# A nanobody interface with a DNA repair protein

The starting design was a nanobody (VHH) that sat against helices, a strand and loops of its target, a DNA repair protein, mainly through its CDR2 and CDR3 loops.

Target sequence: MKYSILKFKRNEKHTMRDLEKLRGFLADKYKENVLFHNHLSDGYNYSYPKLQYKLITNMLSVMGIGEDVTEINKKLFEEIDYLNIDGNLIFDIQKEIEIFDDEIEFMGDKMYEYRFVTPYLPLNDKNFSKYLRREYTLEQAITNNILEVLKGLGIWLEKENKIYVSADLQITSRDLKNVNMIAFIGNFYTNIKFPDYFSLGKRKNLGYGTFVKVEK

Starting nanobody: EVQLLESGGGLVQPGGSLRLSCAASGFTFSGYLMSWVRQAPGKGPEWVSGIFIGGGGTYYADSVKGRFTISRDNSKNTLYLQMNSLRAEDTAVYYCAKLKFRRNYFTEDYRGQGTLVTVSS

Modelled complex:
């Protein structure tokens, strides 16, 4: 599976809130680009958004999943000379694009450790009261979110291929100013092999629930 | 010492409204998920509503959804419950509760003394 990450390097730290402003800036700048416009609403008709905004090592970033969205990222790389973040014009940016060809795989009995590097948003109106009554677990939420990713990317597991999940999470208030949801940070473990910087849970297209593999 | 002091209870007719308050002290109020729990006479406790640390993230039991509104003022260390369209089955002692997160779950850490709400003709 092909995907790309375009990073906008600068010396100042950015927050998750700046990702929404980046999305707005790019949506306005490319409002007449048919390919870009078609992916602005990926989350509406798809279970996994192919165009995502990420905060990677404090850098504003655009992740594109698939060939056509990677071509959009290449176009952004070539054409973007400045950013407009909440009315602040930023001209001194260094752009970097990386293109990957990695797979999401069922690994049977092999467990991998992942760490959320941005707040994870697993709970909604349907599952919150069940969670408080212990009729629904955070591991079940992660499992359901993994299944959403697999389905949204057209990855099908055999009936006998069971996903295992365990978690060690903490609550977080990080980057929640515009988020009306309970958020978690910490680690989870699963027998699904993921590339870095994929997301689970709500607001995946705005970089929430982004995780990386814990090495060793 | 953690203290949670509920107020605003009383006698109200069906269809009426009440606003409960909970004054919190002895902890960093803005750092904790807060909830309302009620206990009707002769029954076990029932979770009513919860609110996340930033004042967003509100959650309701099905029995009160659309009628009750939870809110918090972190600058005043105060939790609120606005109760509208009250029914006889809402009669209970209402408790303010501080929740603690441990091992992937929220558990009740402290509960106030409660305030009585009676809904009667």
């Amino acid at each position: 599976m092909k995907y790309s990450i375009l990073k906008f390097k600068r010396n100042e730290k950015h927050t998750m809130r700046d990702l929404e402003k980046l999305r707005g800036f790019l949506a306005d700048k490319y409002k007449e680009n048919v390919l870009f416009h078609n992916h602005l609403s990926d989350g509406y008709n798809y279970s996994y958004p192919k165009l995502q905004y990420k905060l990677i090592t404090n850098m504003l970033s655009v992740m594109g999943i698939g060939e056509d969205v990677t071509e959009i990222n290449k176009k952004l790389f070539e054409e973007i000379d400045y950013l407009n973040i909440d009315g602040n014009l930023i001209f001194d940016i260094q752009k970097e694009i990386e293109i990957f060809d990695d797979e999401i795989e069922f690994m049977g009995d092999k467990m991998y450790e992942y760490r959320f590097v941005t707040p994870y948003l697993p709970l909604n109106d349907k599952n919150f009261s069940k969670y408080l009554r212990r009729e629904y677990t955070l591991e079940q939420a992660i499992t359901n979110n993994i299944l959403e990713v697999l389905k949204g990317l057209g990855i099908w597991l055999e009936k006998e291929n069971k996903i295992y999940v365990s978690a060690d999470l903490q609550i977080t208030s990080r980057d929640l100013k515009n988020v009306n949801m309970i958020a978690f940070i910490g680690n989870f473990y699963t027998n699904i092999k993921f590339p870095d910087y994929f997301s689970l849970g709500k607001r995946k297209n705005l970089g929430y629930g982004t995780f990386v593999k814990v090495e060793k | 010492e953690v203290q949670l002091l509920e107020s605003g209870g009383g006698l109200v007719q069906p269809g009426g409204s009440l606003r409960l308050s909970c004054a919190a002290s002895g902890f960093t109020f803005s750092g904790y998920l807060m909830s309302w729990v009620r206990q009707a006479p002769g029954k076990g406790p029932e979770w009513v509503s919860g609110i996340f640390i930033g004042g967003g993230g509100t959650y309701y039991a099905d029995s009160v959804k659309g009628r009750f509104t939870i809110s918090r003022d972190n600058s005043k260390n105060t939790l609120y419950l606005q109760m509208n369209s009250l029914r006889a089955e809402d009669t209970a002692v209402y408790y303010c509760a501080k929740l603690k997160f441990r091992r992937n779950y929220f558990t009740e850490d402290y509960r106030g003394q409660g305030t009585l709400v009676t809904v009667s003709s």

In CDR3, F101, N104, Y105 and F106 covered a patch that included target Y131, L138, L169 and I171. In CDR2, F52 and Y59 lay against target I182, as did L33 of CDR1, while framework W47 met target F128 and L132. Numbering is sequential along each chain and follows no antibody scheme.

All structures and outcomes were computed predictions, and none was tested experimentally. Each design was compared with its parent, the best design up to that point.

## CDR3 and the neighbouring CDR2 contacts

The predicted outcome of F106L for engagement of the target was essentially no change. The CDR3 phenylalanine had packed against target Y131, I171 and I182, whereas leucine lay against F128, Y131 and L132, and binder Y105 gained contact with target T137. One hydrophobic arrangement apparently served as well as the other, and the parent was retained.

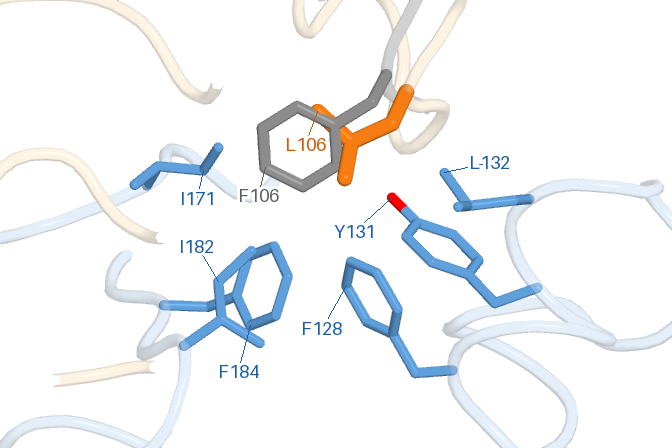
F106L beside target F128, Y131, L132, I171 and I182, with the old side chain gray, the new one orange and target residues blue. Throughout, dashed lines are the polar contacts of just the one model drawn; only those that persist from model to model count as bonds in the text.

Following Y59F/Y105K, the target was expected to be bound far worse than by the parent. Binder Y59 had touched target F128 and I182 and hydrogen-bonded to the I182 backbone, while binder Y105 had rested on target Y131 and R134. The variant could not be placed reliably, and either the missing hydroxyl or the exchange of a ring for a charge might have been responsible.

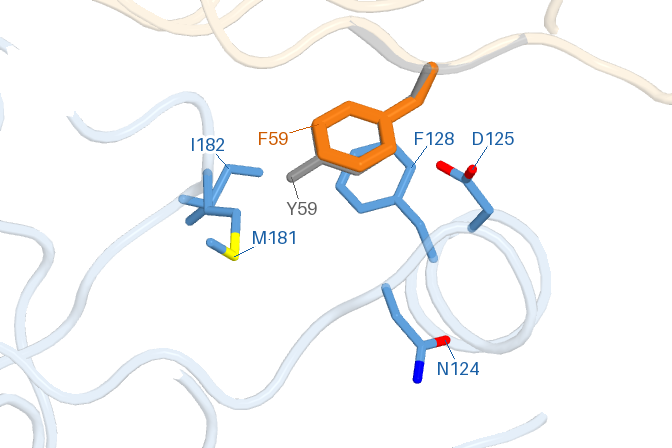
Y59F laid onto the parent's pose, near target N124, F128 and I182.

Against the target, Y105Q/F106L made for a better predicted binder, which became the parent. Q105 kept contact with target R134 and hydrogen-bonded to the Y131 backbone. L106 packed against target F128, Y131, L132 and I171 and bonded to Y131 through its own backbone, and the backbone of framework Y60 bonded to target D125. Since F106L alone had been neutral, the glutamine probably contributed, by itself or together with leucine.

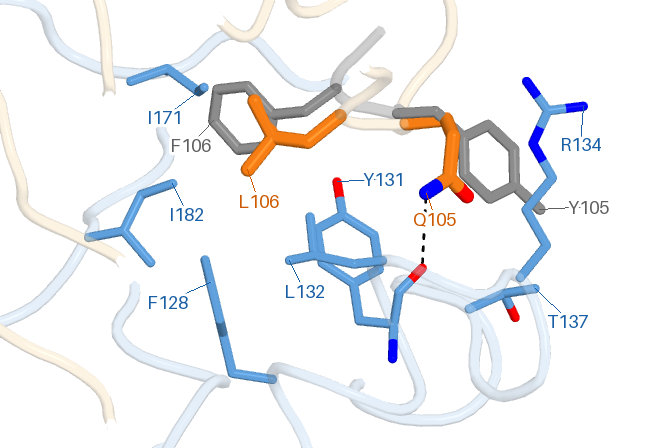
Y105Q/F106L with target F128, Y131, L132 and R134.

For N104W, the predicted outcome was a large loss of affinity. This CDR3 asparagine had hydrogen-bonded to the backbone of target A167 and L169, and through its own backbone to target Y131. No dependable pose emerged with tryptophan, which was probably too bulky and could not reproduce the amide's bonds to the strand.

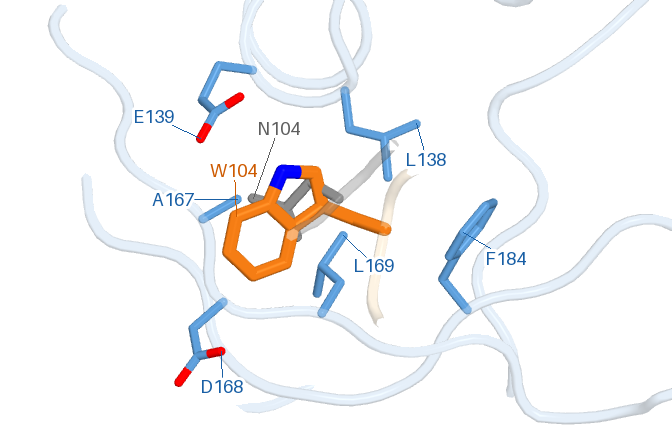
N104W beside target L138, E139, A167 and L169.

The computed effect of Y59K/N104Y on engagement was a severe loss. The two substitutions removed side chains that had bonded to target backbone, at I182 and at A167 and L169 respectively. The resulting complex was too uncertain to interpret, and the cost could not be divided between them.

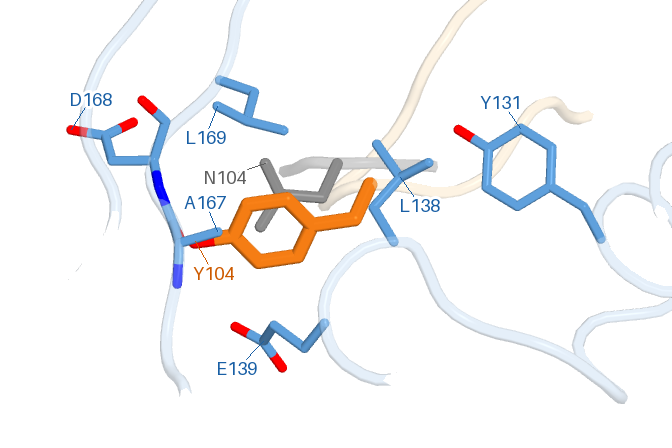
N104Y superimposed on the parent's pose, with target Y131, A167 and L169.

After K100N, the target was predicted to be bound about as well as by the parent, which was kept. Neither residue at this CDR3 position made a consistent target contact. The bond from binder Y60 to target D125 disappeared without evident cost, suggesting that it mattered little.

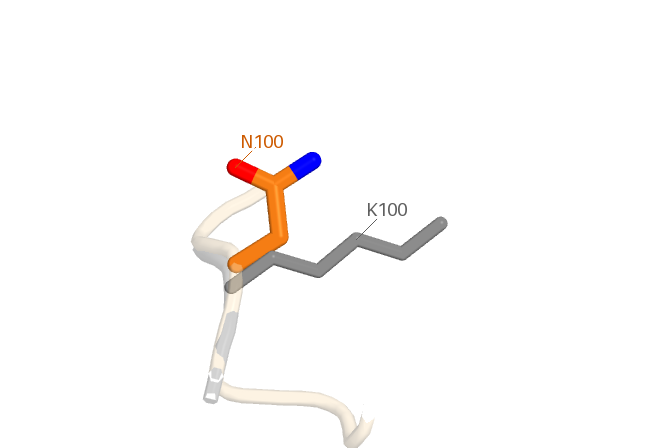
K100N, with no target residue close enough to be drawn.

G56R/Y59R, both in CDR2, made for a far worse predicted binder. G56 had only grazed target N180, but Y59 had been nestled among target L123, N124, F128, M181 and I182. A flexible, charged arginine plausibly suited that largely nonpolar site poorly, although no reliable pose was obtained and G56R may also have contributed.

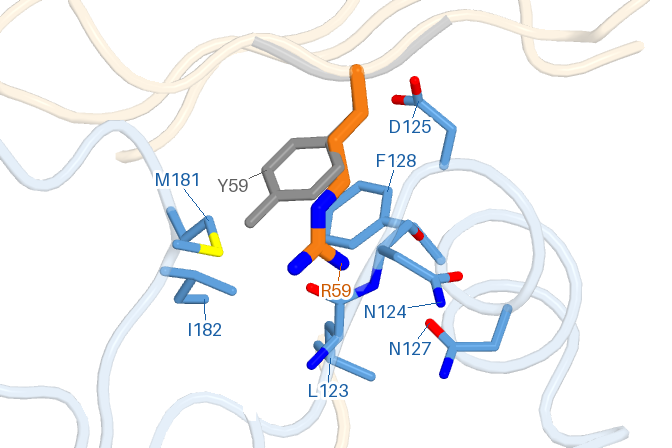
Y59R laid onto the parent's pose, among target L123, N124, F128 and I182.

## The surface around target I171 and I182

For L33V, the prediction was a gain of affinity, and the substitution was carried forward. The CDR1 leucine had packed against target I182, whereas the shorter valine only brushed I171 and I182. Binder F52 gained a contact with target M181 that the parent lacked, so the smaller side chain may have let its neighbours settle more closely.

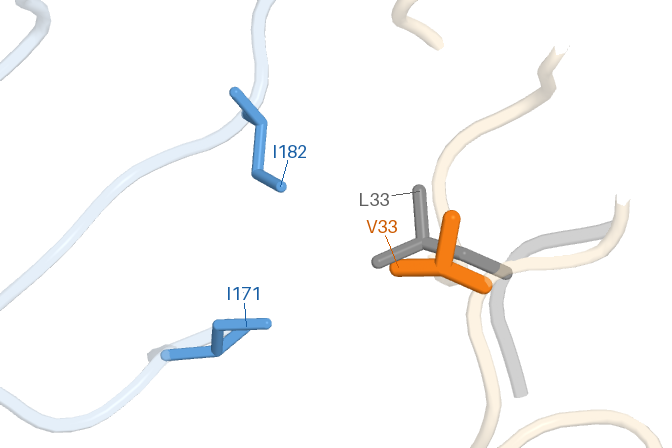
L33V next to target I171 and I182.

The modelled outcome of I53M was no appreciable change in engagement. This CDR2 position exchanged contact with target S173 for contact with I171, apparently an even trade, and the substitution was not adopted.

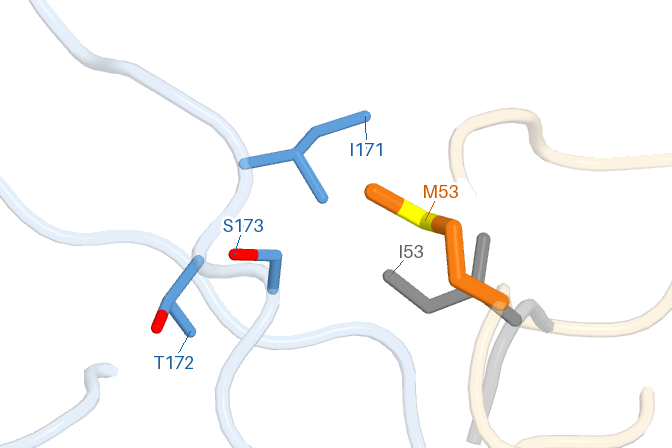
I53M alongside target I171, T172 and S173.

Following L106Q, the target was expected to be bound much more weakly than by the parent. Leucine had occupied a hydrophobic patch formed by target F128, Y131, L132 and I171. The glutamine variant had no trustworthy placement, perhaps because burying a polar amide on that surface was costly.

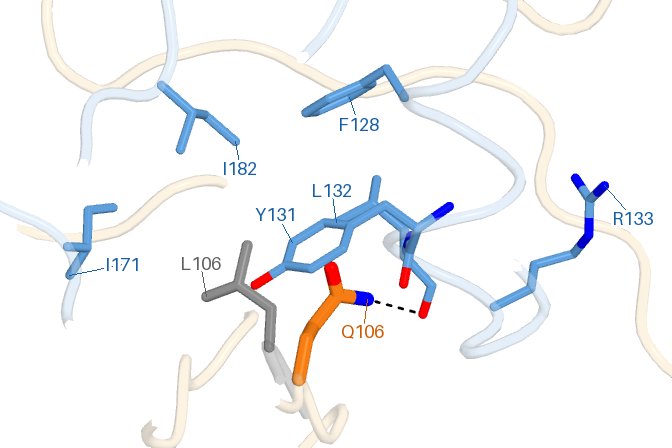
L106Q among target F128, Y131, L132 and I171.

F52S/I53M/F101Y made for a better predicted binder and became the new parent. Binder F52 had contacted target I171, L176, M181 and I182, whereas serine scarcely reached I182. M53 extended its position's contact from target S173 to I171 and T172 as well. In CDR3, Y101 kept the ring's packing against target L169, Q170, I171 and F184, lost L138, and added a hydrogen bond to the L169 backbone. Binder V33 also settled onto target I182, while binder L106 left target L132. The new bond was a plausible contributor, but only I53M had been tried alone, to no effect, so no single substitution could be credited.

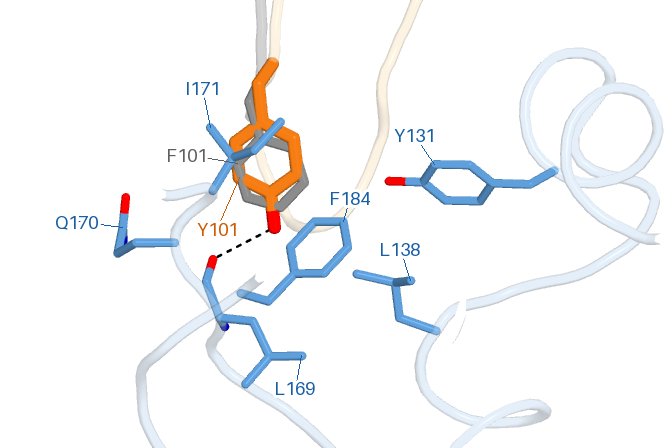
F101Y with target L138, L169, Q170, I171 and F184.

## The interface margins and the backbone hydrogen bonds

For R102S, the predicted outcome was little or no change in affinity, and the parent stayed. Neither arginine nor serine at this CDR3 position engaged the target steadily, which probably explained why the charge was dispensable.

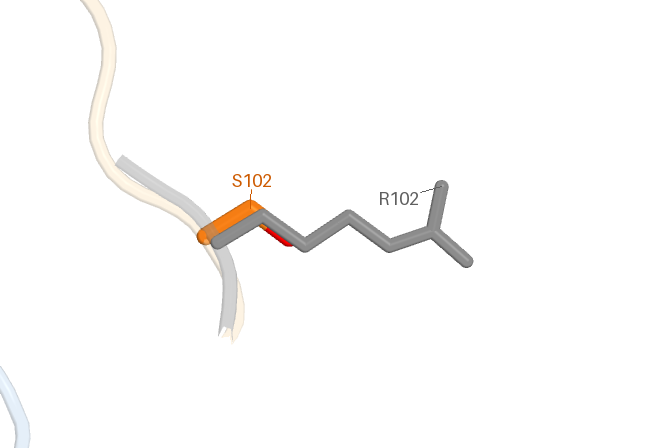
R102S, with no target residue near enough to be shown.

The computed outcome of G56L/T58N/N104F for engagement was a large loss. In CDR2, L56 reached target D175 and K177 where glycine had skimmed N180, and position 58 remained marginal. F104 packed against target D168 and L169 but lacked asparagine's bonds to the strand, and binder L106 regained target L132. The added packing apparently could not replace those bonds, a reading consistent with N104W, although the CDR2 substitutions may have shared the blame.

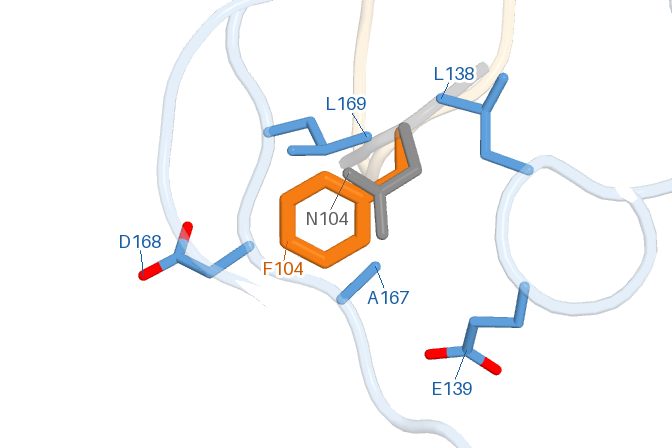
N104F beside target A167, D168 and L169.

After G57Y, the target was predicted to be bound less well than by the parent. The CDR2 glycine had lightly touched target N180 and M181, whereas tyrosine packed against M181 and hydrogen-bonded to K202. Binder N104 and L106 also gained contact with target L138 and L132, respectively. These contacts did not explain the loss, though the loop may have needed glycine's flexibility.

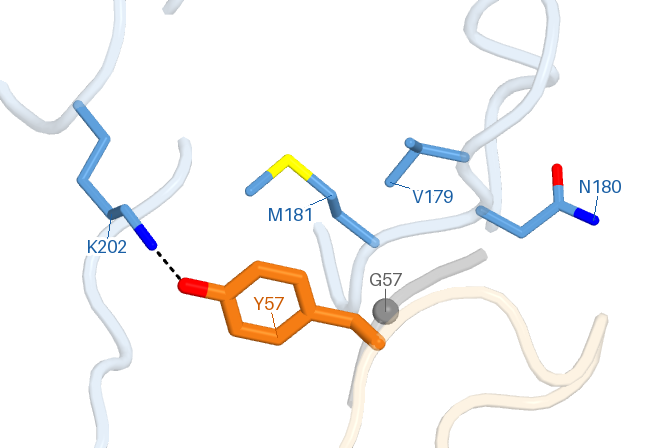
G57Y near target N180, M181 and K202.

Y59K made for a far worse predicted binder. Tyrosine had packed against target L123, N124, F128 and I182 and bonded to the I182 backbone, and with lysine no convincing complex was modelled. This single substitution showed that a change at position 59 was enough for a large loss, presumably because lysine could not replace the ring and its hydroxyl.

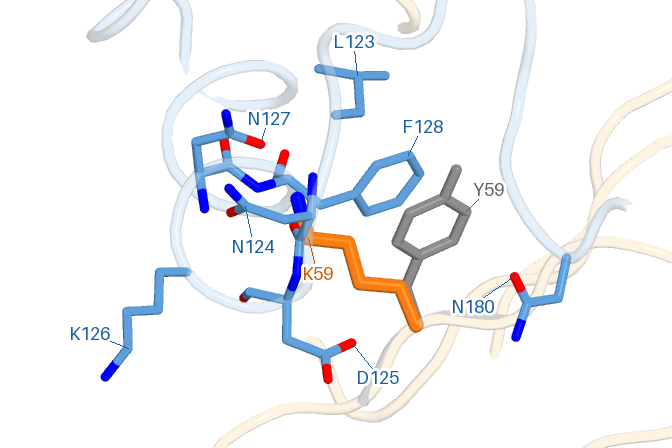
Y59K laid onto the parent's pose, with target L123, N124, D125 and F128.

For N104A/L106I, the prediction was a loss of affinity. A104 touched target L169 but gave up the bonds to the strand, while I106 kept leucine's contacts with target Y131 and I171 and added L132. Elsewhere, binder W47 lost target L132, binder M53 lost target I171, and binder Y101 lost its bond to target L169. The missing amide seemed the likelier cause, but the two substitutions were not separated.

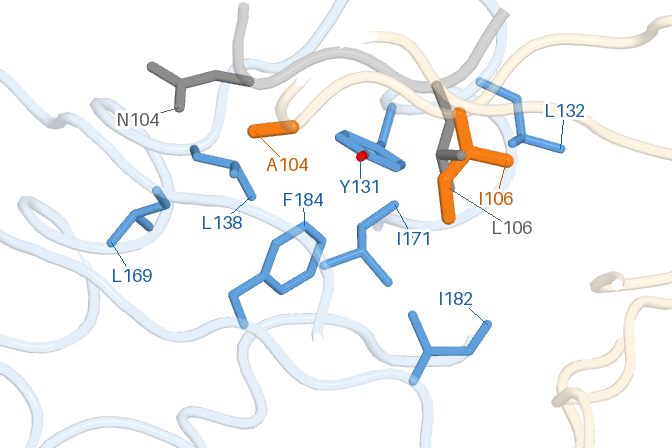
N104A/L106I with target Y131, L132, L169 and I171.

## The interface as a whole

The best design carried L33V/F52S/I53M/F101Y/Y105Q/F106L and was predicted to bind far better than the starting nanobody. Its confidently modelled interface also drew on the framework, with W47 against target F128, S129 and L132, and with a Y60 backbone hydrogen bond and a K65 salt bridge to target D125.

Final nanobody: EVQLLESGGGLVQPGGSLRLSCAASGFTFSGYVMSWVRQAPGKGPEWVSGISMGGGGTYYADSVKGRFTISRDNSKNTLYLQMNSLRAEDTAVYYCAKLKYRRNQLTEDYRGQGTLVTVSS

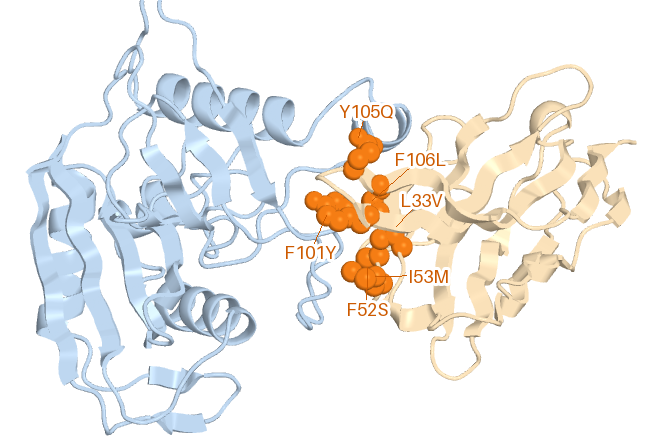
The final complex, with the target pale blue, the binder pale orange and the side chains that differ from the start as orange spheres.

Overall, the predictions favored a binder that combined hydrophobic packing with hydrogen bonds to the target's backbone. The clearest preferences were for tyrosine at binder position 59, asparagine at 104 and a hydrophobic residue such as leucine at 106. Y101 and Q105 added further bonds to target backbone, although they, like S52 and M53, were favored only in combinations. The smaller valine was preferred at 33, while positions 100 and 102 tolerated the substitutions tried. The predictions argued against a positive charge at 59, an aromatic ring at 104, a polar amide at 106 and tyrosine in place of G57, and additional contacts alone were no guarantee of a better design.